Student: The target is Mobile element protein, with this sequence: MAEEFLADPGELAALLGRSEDDPTLLAALRAATRRFRGQVGHPVHLVAEETVVLDGTGRGSLLLPVWPTTAVHEVLLDGQELTEGTDFSWSESGILRRLGCRMWPDRLRCLQVTYSHGWSAAAIPDDIQEAVLERAQAGVTIPVGVQSKAVGGQSVTFGAQAASGATEAWVQAVARHKVRTSAYA

The starting minibinder is: SSERLFRLEAPLALYLTEEQLDEFDRRYDEVEEEVERAGAEELMEAELEKLAKEFLKRYGIKDPEDEQ

In silico complex, binder last:
Amino acid sequence: MAEEFLADPGELAALLGRSEDDPTLLAALRAATRRFRGQVGHPVHLVAEETVVLDGTGRGSLLLPVWPTTAVHEVLLDGQELTEGTDFSWSESGILRRLGCRMWPDRLRCLQVTYSHGWSAAAIPDDIQEAVLERAQAGVTIPVGVQSKAVGGQSVTFGAQAASGATEAWVQAVARHKVRTSAYA
Amino acid sequence: SSERLFRLEAPLALYLTEEQLDEFDRRYDEVEEEVERAGAEELMEAELEKLAKEFLKRYGIKDPEDEQ
């Protein structure tokens, strides 16, 4: 599954009874994918390296903005490089733990963390895929049998439901995966 | 109405360049923030539809709801 989509075009095609190569189907899936990424605030797919500046918490731990965390490459505290295993540890859930009986300082913008996060294409969570498919399905228009003279050889499908439930799955998926903008949350 | 917004976004994704879509995405986020800041969330879909239609007009893309 390409990074362009957060859900399988073949699955959308099967739901709609259309070709997975249909340009309007692919466009709807692309639109839903871009919107989901915008609303959660990160790509969802694996990001090999991102650098963030974080506030210290005054506590023994803090939360990285995006999870799952797959690696932590560098932690600078006031510009000083810390050593994994001695000065800090981390978890896949995005907890960055201070070690050595110390705490992160209670001070703004004192940390710079470079880390990897996100999901491989095969591991994109089901709630995300479902939400994106539902929104993309709702984006497909115009009944079969109605002659649309739009240029571009488009295919139209009637029967896309007014998706009263699609927005609910979307809202919940966004809430579960939204970037953390506060280290204390 | 949410369905109408989604149907406007699809042709934008089909015909706009990556750069133009990035601009649309930035404007989309700005509109959401403005509406939330104003406490006017009931108008969110209408404001986003207005933005999508503005982009369709700007780039000469026919509004699928207008083609009958």

Tutor: Every structure and effect here is computed, and none has been confirmed by experiment.

Student: What does the binder substitution Y15F do?

Tutor: It is predicted to weaken binding sharply, leaving the binder without a reliable placement. Y15, in helix 1, has no lasting target contact, so the contacts don't explain why removing its hydroxyl costs so much.

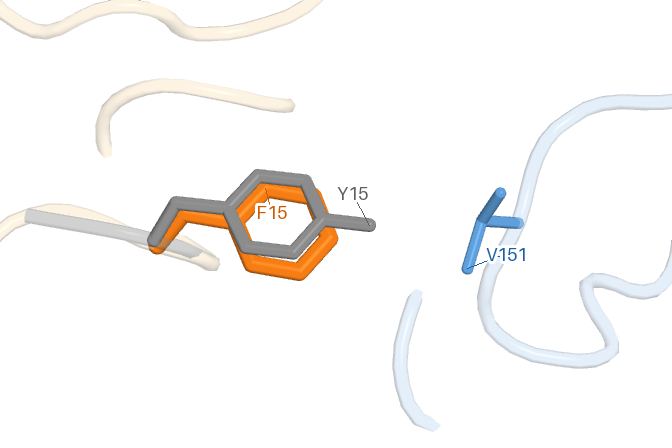
Y15F overlaid on the earlier pose near target V151, with the old side chain gray, the new one orange and target residues blue. Each close-up shows one of several predicted models, with close polar atoms joined by dashes; the discussion ignores those that don't recur across predictions.

Student: How about D22T?

Tutor: That mutant ranks far worse. D22, in binder helix 2, forms a salt bridge with target R34. Threonine has no charge to offer the arginine, which may be why the model finds no convincing arrangement.

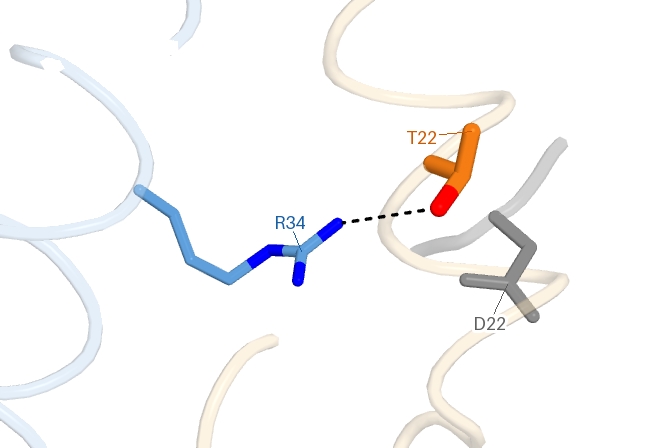
D22T beside target R34.

Student: And L14F+Y28Q?

Tutor: The pair is expected to hurt badly, and the docking becomes uncertain. L14 in helix 1 rests against target P23 and A27, while Y28 in helix 2 lies along target R35 and hydrogen-bonds to R135. Either added bulk or the lost tyrosine ring could be responsible.

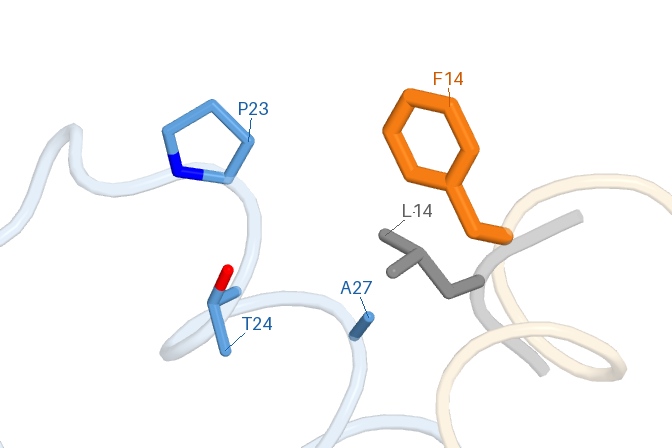
L14F with target P23, T24 and A27.

Student: What happens with Y28D?

Tutor: It is predicted to diminish binding. Aspartate stays against target R35 and adds a salt bridge to it, but loses the hydrogen bond to R135. The binder shifts, bringing its E32 to target R35 and its E3 to target A163. The new charge pairs apparently don't make up for the tyrosine.

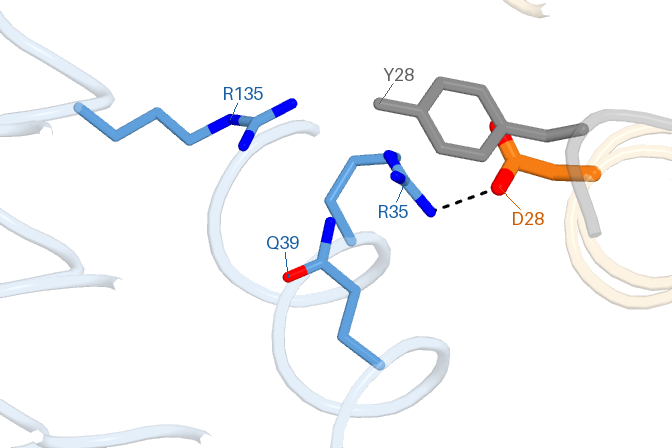
Y28D among target R35, Q39 and R135.

Student: What about F6S?

Tutor: It ranks far worse, with no dependable binding geometry. The F6 ring, in helix 1, sits against target R135 and A138. Small, polar serine probably cannot cover that surface.

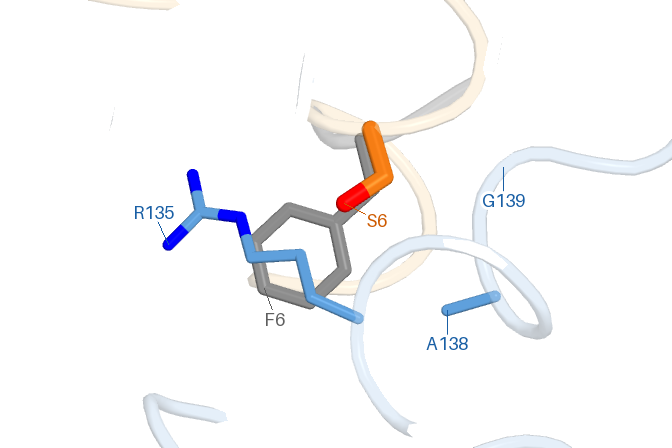
F6S with target R135, A138 and G139.

Student: How does E3G fare?

Tutor: It is predicted to strengthen binding and becomes the incumbent. E3, in the binder's N-terminal loop, only grazes target A138 and Q161, and glycine just brushes A138. Shedding a charge or freeing the backbone might help, but no new contact at this position accounts for the gain.

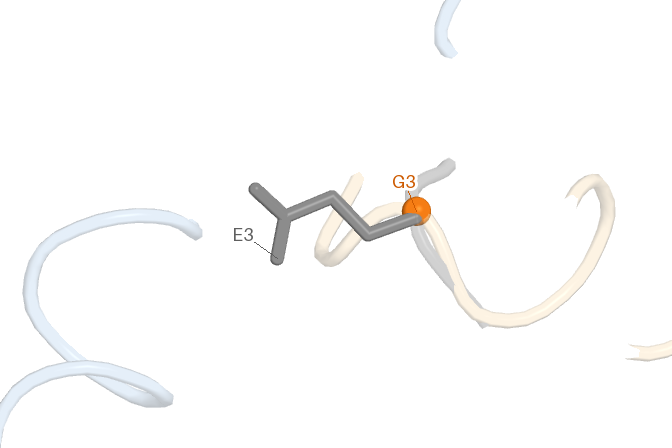
E3G with the old binder overlaid on the new pose, and no target residue near enough to draw.

Student: With G3 in place, what does R7Y+E9Q do?

Tutor: It is expected to hurt greatly, and no trustworthy complex emerges. In helix 1, R7 lies against target G139 and P143 and hydrogen-bonds to the T141 backbone. E9 forms salt bridges with target R35 and R135, which neutral glutamine cannot do. Neither substitution can be blamed alone.

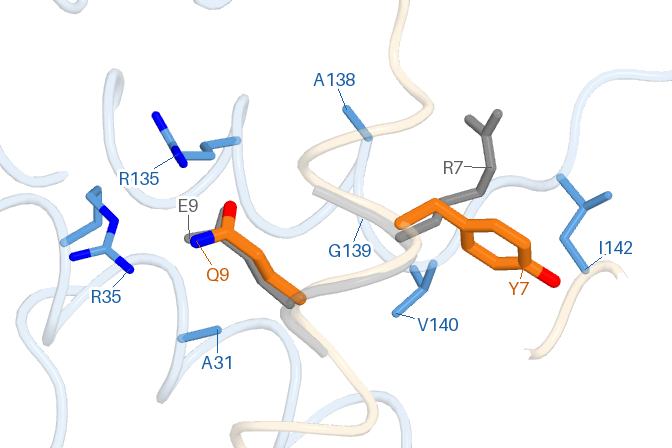
R7Y+E9Q overlaid on the earlier pose, near target R35, R135, G139 and I142.

Student: And L8K?

Tutor: Binding is predicted to weaken greatly, with the binder's position left in doubt. L8 in helix 1 makes no persistent target contact, so the cause is unclear. Lysine might disturb the binder's own hydrophobic packing.

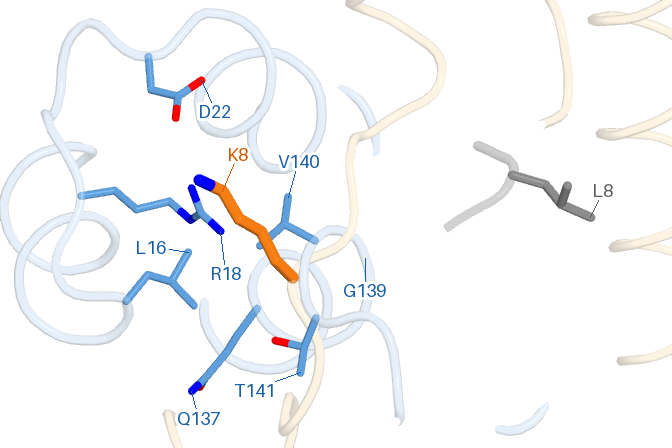
L8K overlaid on the earlier pose, near target Q137, G139, V140 and T141.

Student: What comes of A10F?

Tutor: This mutant ranks far worse. A10 in helix 1 nestles against target A28. Phenylalanine also reaches T24 and A27, but the binder shifts. Its F6 trades target A138 for G139, its R7 leaves G139, and its E9 loses the bridge to R135. Binder E18 also ends up near the like-charged target E4. The ring seems too large for this close fit.

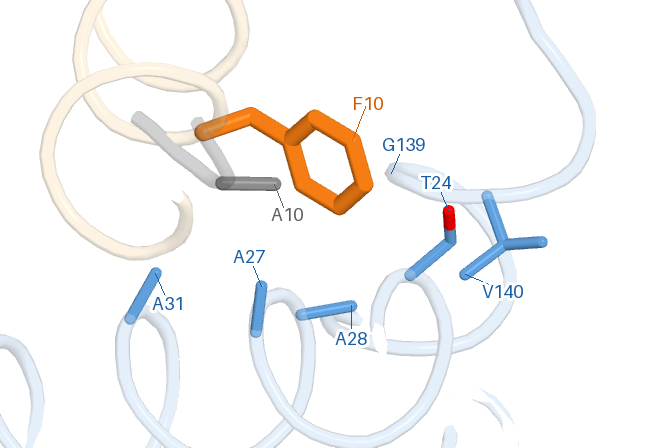
A10F with target T24, A27, A28 and A31.

Student: How about D22Y?

Tutor: It is predicted to diminish binding severely. The salt bridge to target R34 disappears, and the binder docks differently, with tyrosine only skimming target A27. Since threonine also fares poorly here, the negative charge probably matters.

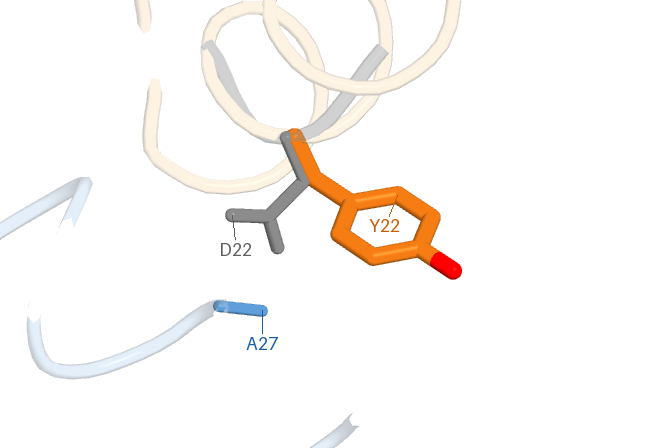
D22Y near target A27, with the old binder overlaid on the new pose.

Student: What about E65D+E67A?

Tutor: The pair is expected to help, and joins E3G in the incumbent. Both lie in the binder's C-terminal tail. E65 brushes target P143, whereas D65 brushes I142, and position 67 has no stable contact either way. Such faint contacts don't explain the gain or show which substitution supplies it.

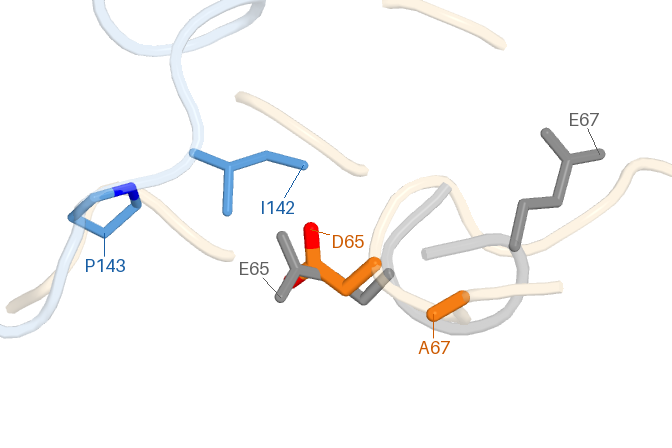
E65D+E67A with target I142 and P143.

Student: What does E42G do on that background?

Tutor: It ranks worse. E42, in helix 3, lightly touches target F158, and glycine loses that contact. Glycine may also loosen the helix.

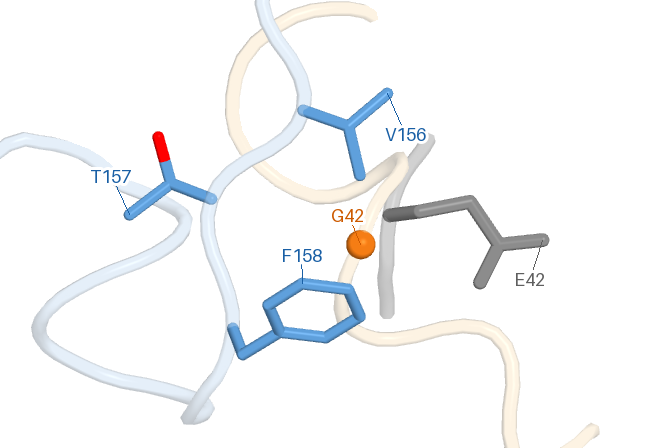
E42G near target V156, T157 and F158.

Student: And S2I+L14A?

Tutor: Together they are predicted to weaken binding substantially. In the N-terminal loop, S2 grazes target P143, while isoleucine settles against G165. At binder position 14, alanine gives up leucine's packing with target P23 and hardly reaches A27. That loss is a plausible cause, though this mutant doesn't isolate it.

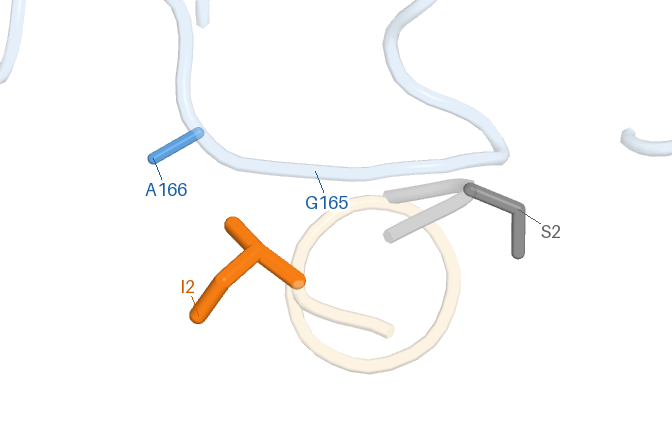
S2I with target G165 and A166, the old binder overlaid on the new pose.

Student: How does S1N fare?

Tutor: It ranks about level, so the incumbent stays. The terminal serine only skims target G165, and asparagine holds no regular contact, so little seems to be at stake.

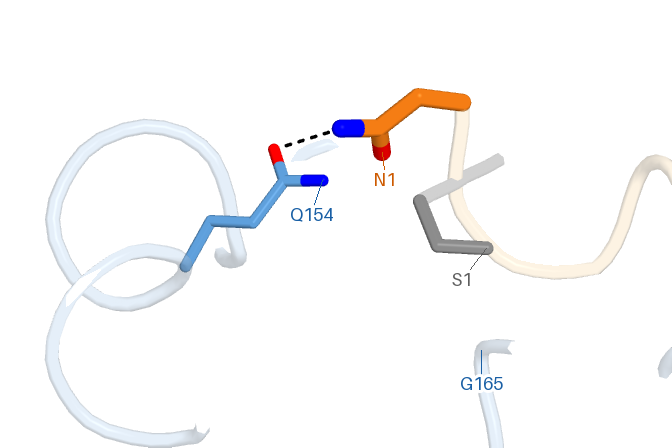
S1N near target Q154 and G165.

Student: What happens with L5Q?

Tutor: It is expected to hurt considerably. L5, in helix 1, lightly touches target R135 and S164, and glutamine keeps only the touch on S164. That seems too small a difference to explain the drop, so leucine may also support the binder's fold.

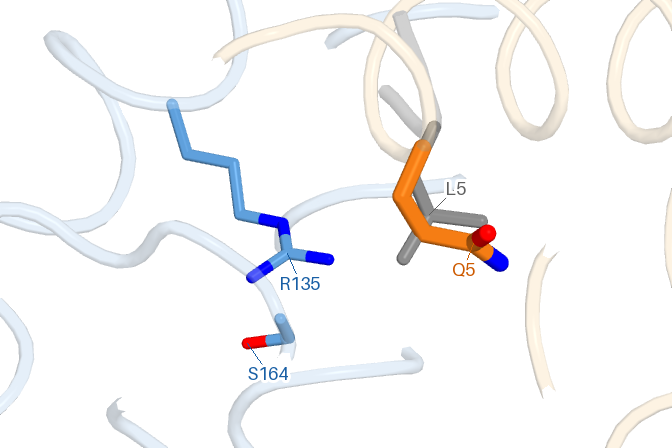
L5Q with target R135 and S164.

Student: And R7V?

Tutor: It ranks far worse. In the incumbent, R7 stretches across target G139, I142 and P143, while valine reaches only I142. The binder shifts, so its F6 meets target A163 and its E32 loses a hydrogen bond to target Q39. Arginine's length probably helps it span this patch.

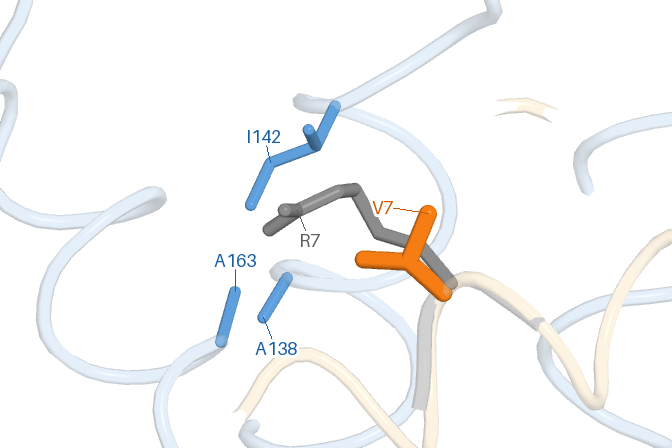
R7V near target A138, I142 and A163, with the old binder overlaid on the new pose.

Student: What about E36M?

Tutor: Predicted binding is essentially unchanged, and the substitution is not kept. E36, in helix 2, has no sustained target contact, whereas methionine lies against target G159 and A160. Added contact need not mean a better design.

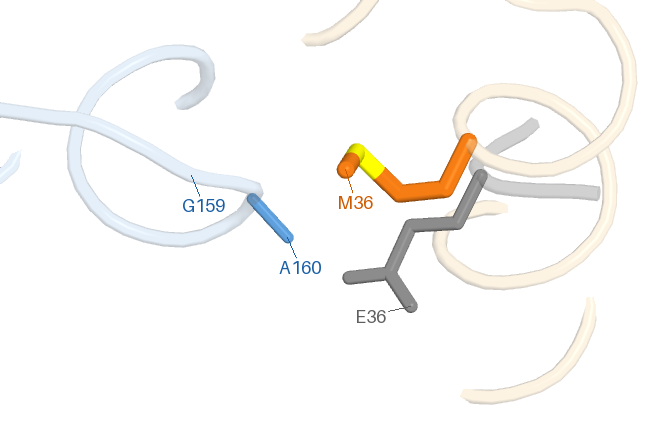
E36M with target G159 and A160.

Student: Which design is best overall?

Tutor: The one carrying E3G+E65D+E67A, which ranks far better than the start and has a confidently modelled interface: SSGRLFRLEAPLALYLTEEQLDEFDRRYDEVEEEVERAGAEELMEAELEKLAKEFLKRYGIKDPDDAQ

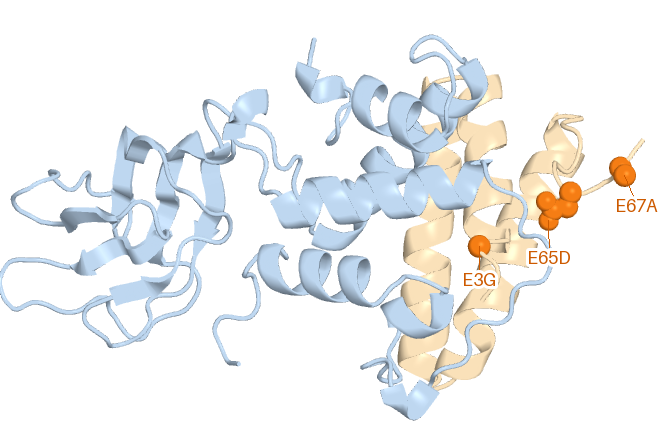
The final complex, with the target pale blue, the binder pale orange and side chains that differ from the start as orange spheres.

Student: So what does this target want from a binder?

Tutor: The predictions favor acidic side chains facing its arginines. Binder E9 pairs with target R35 and R135, E18 with R30 and R34, D22 with R34, and D25 with R34 and R35. Only D22 is changed on its own, and both neutral replacements rank far worse. Position 28, though, favors tyrosine against target R35 over another acid.

On helix 1, they favor close shape matching: an aromatic F6 against target R135 and A138, a long R7 across G139, I142 and P143, a small A10 at A28 and, less certainly, leucine at 14 against P23 and A27. Binder A13, L21, E32, M44 and E45 add contacts whose worth is untested.

The changes to avoid are bulk at binder position 10, short side chains at 6 and 7, lost charge at 22 and glycine at 42. L5, L8 and Y15 are also best kept, despite having little or no target contact. The predicted gains come from replacing glutamates in the binder's terminal loops while keeping the main interface residues.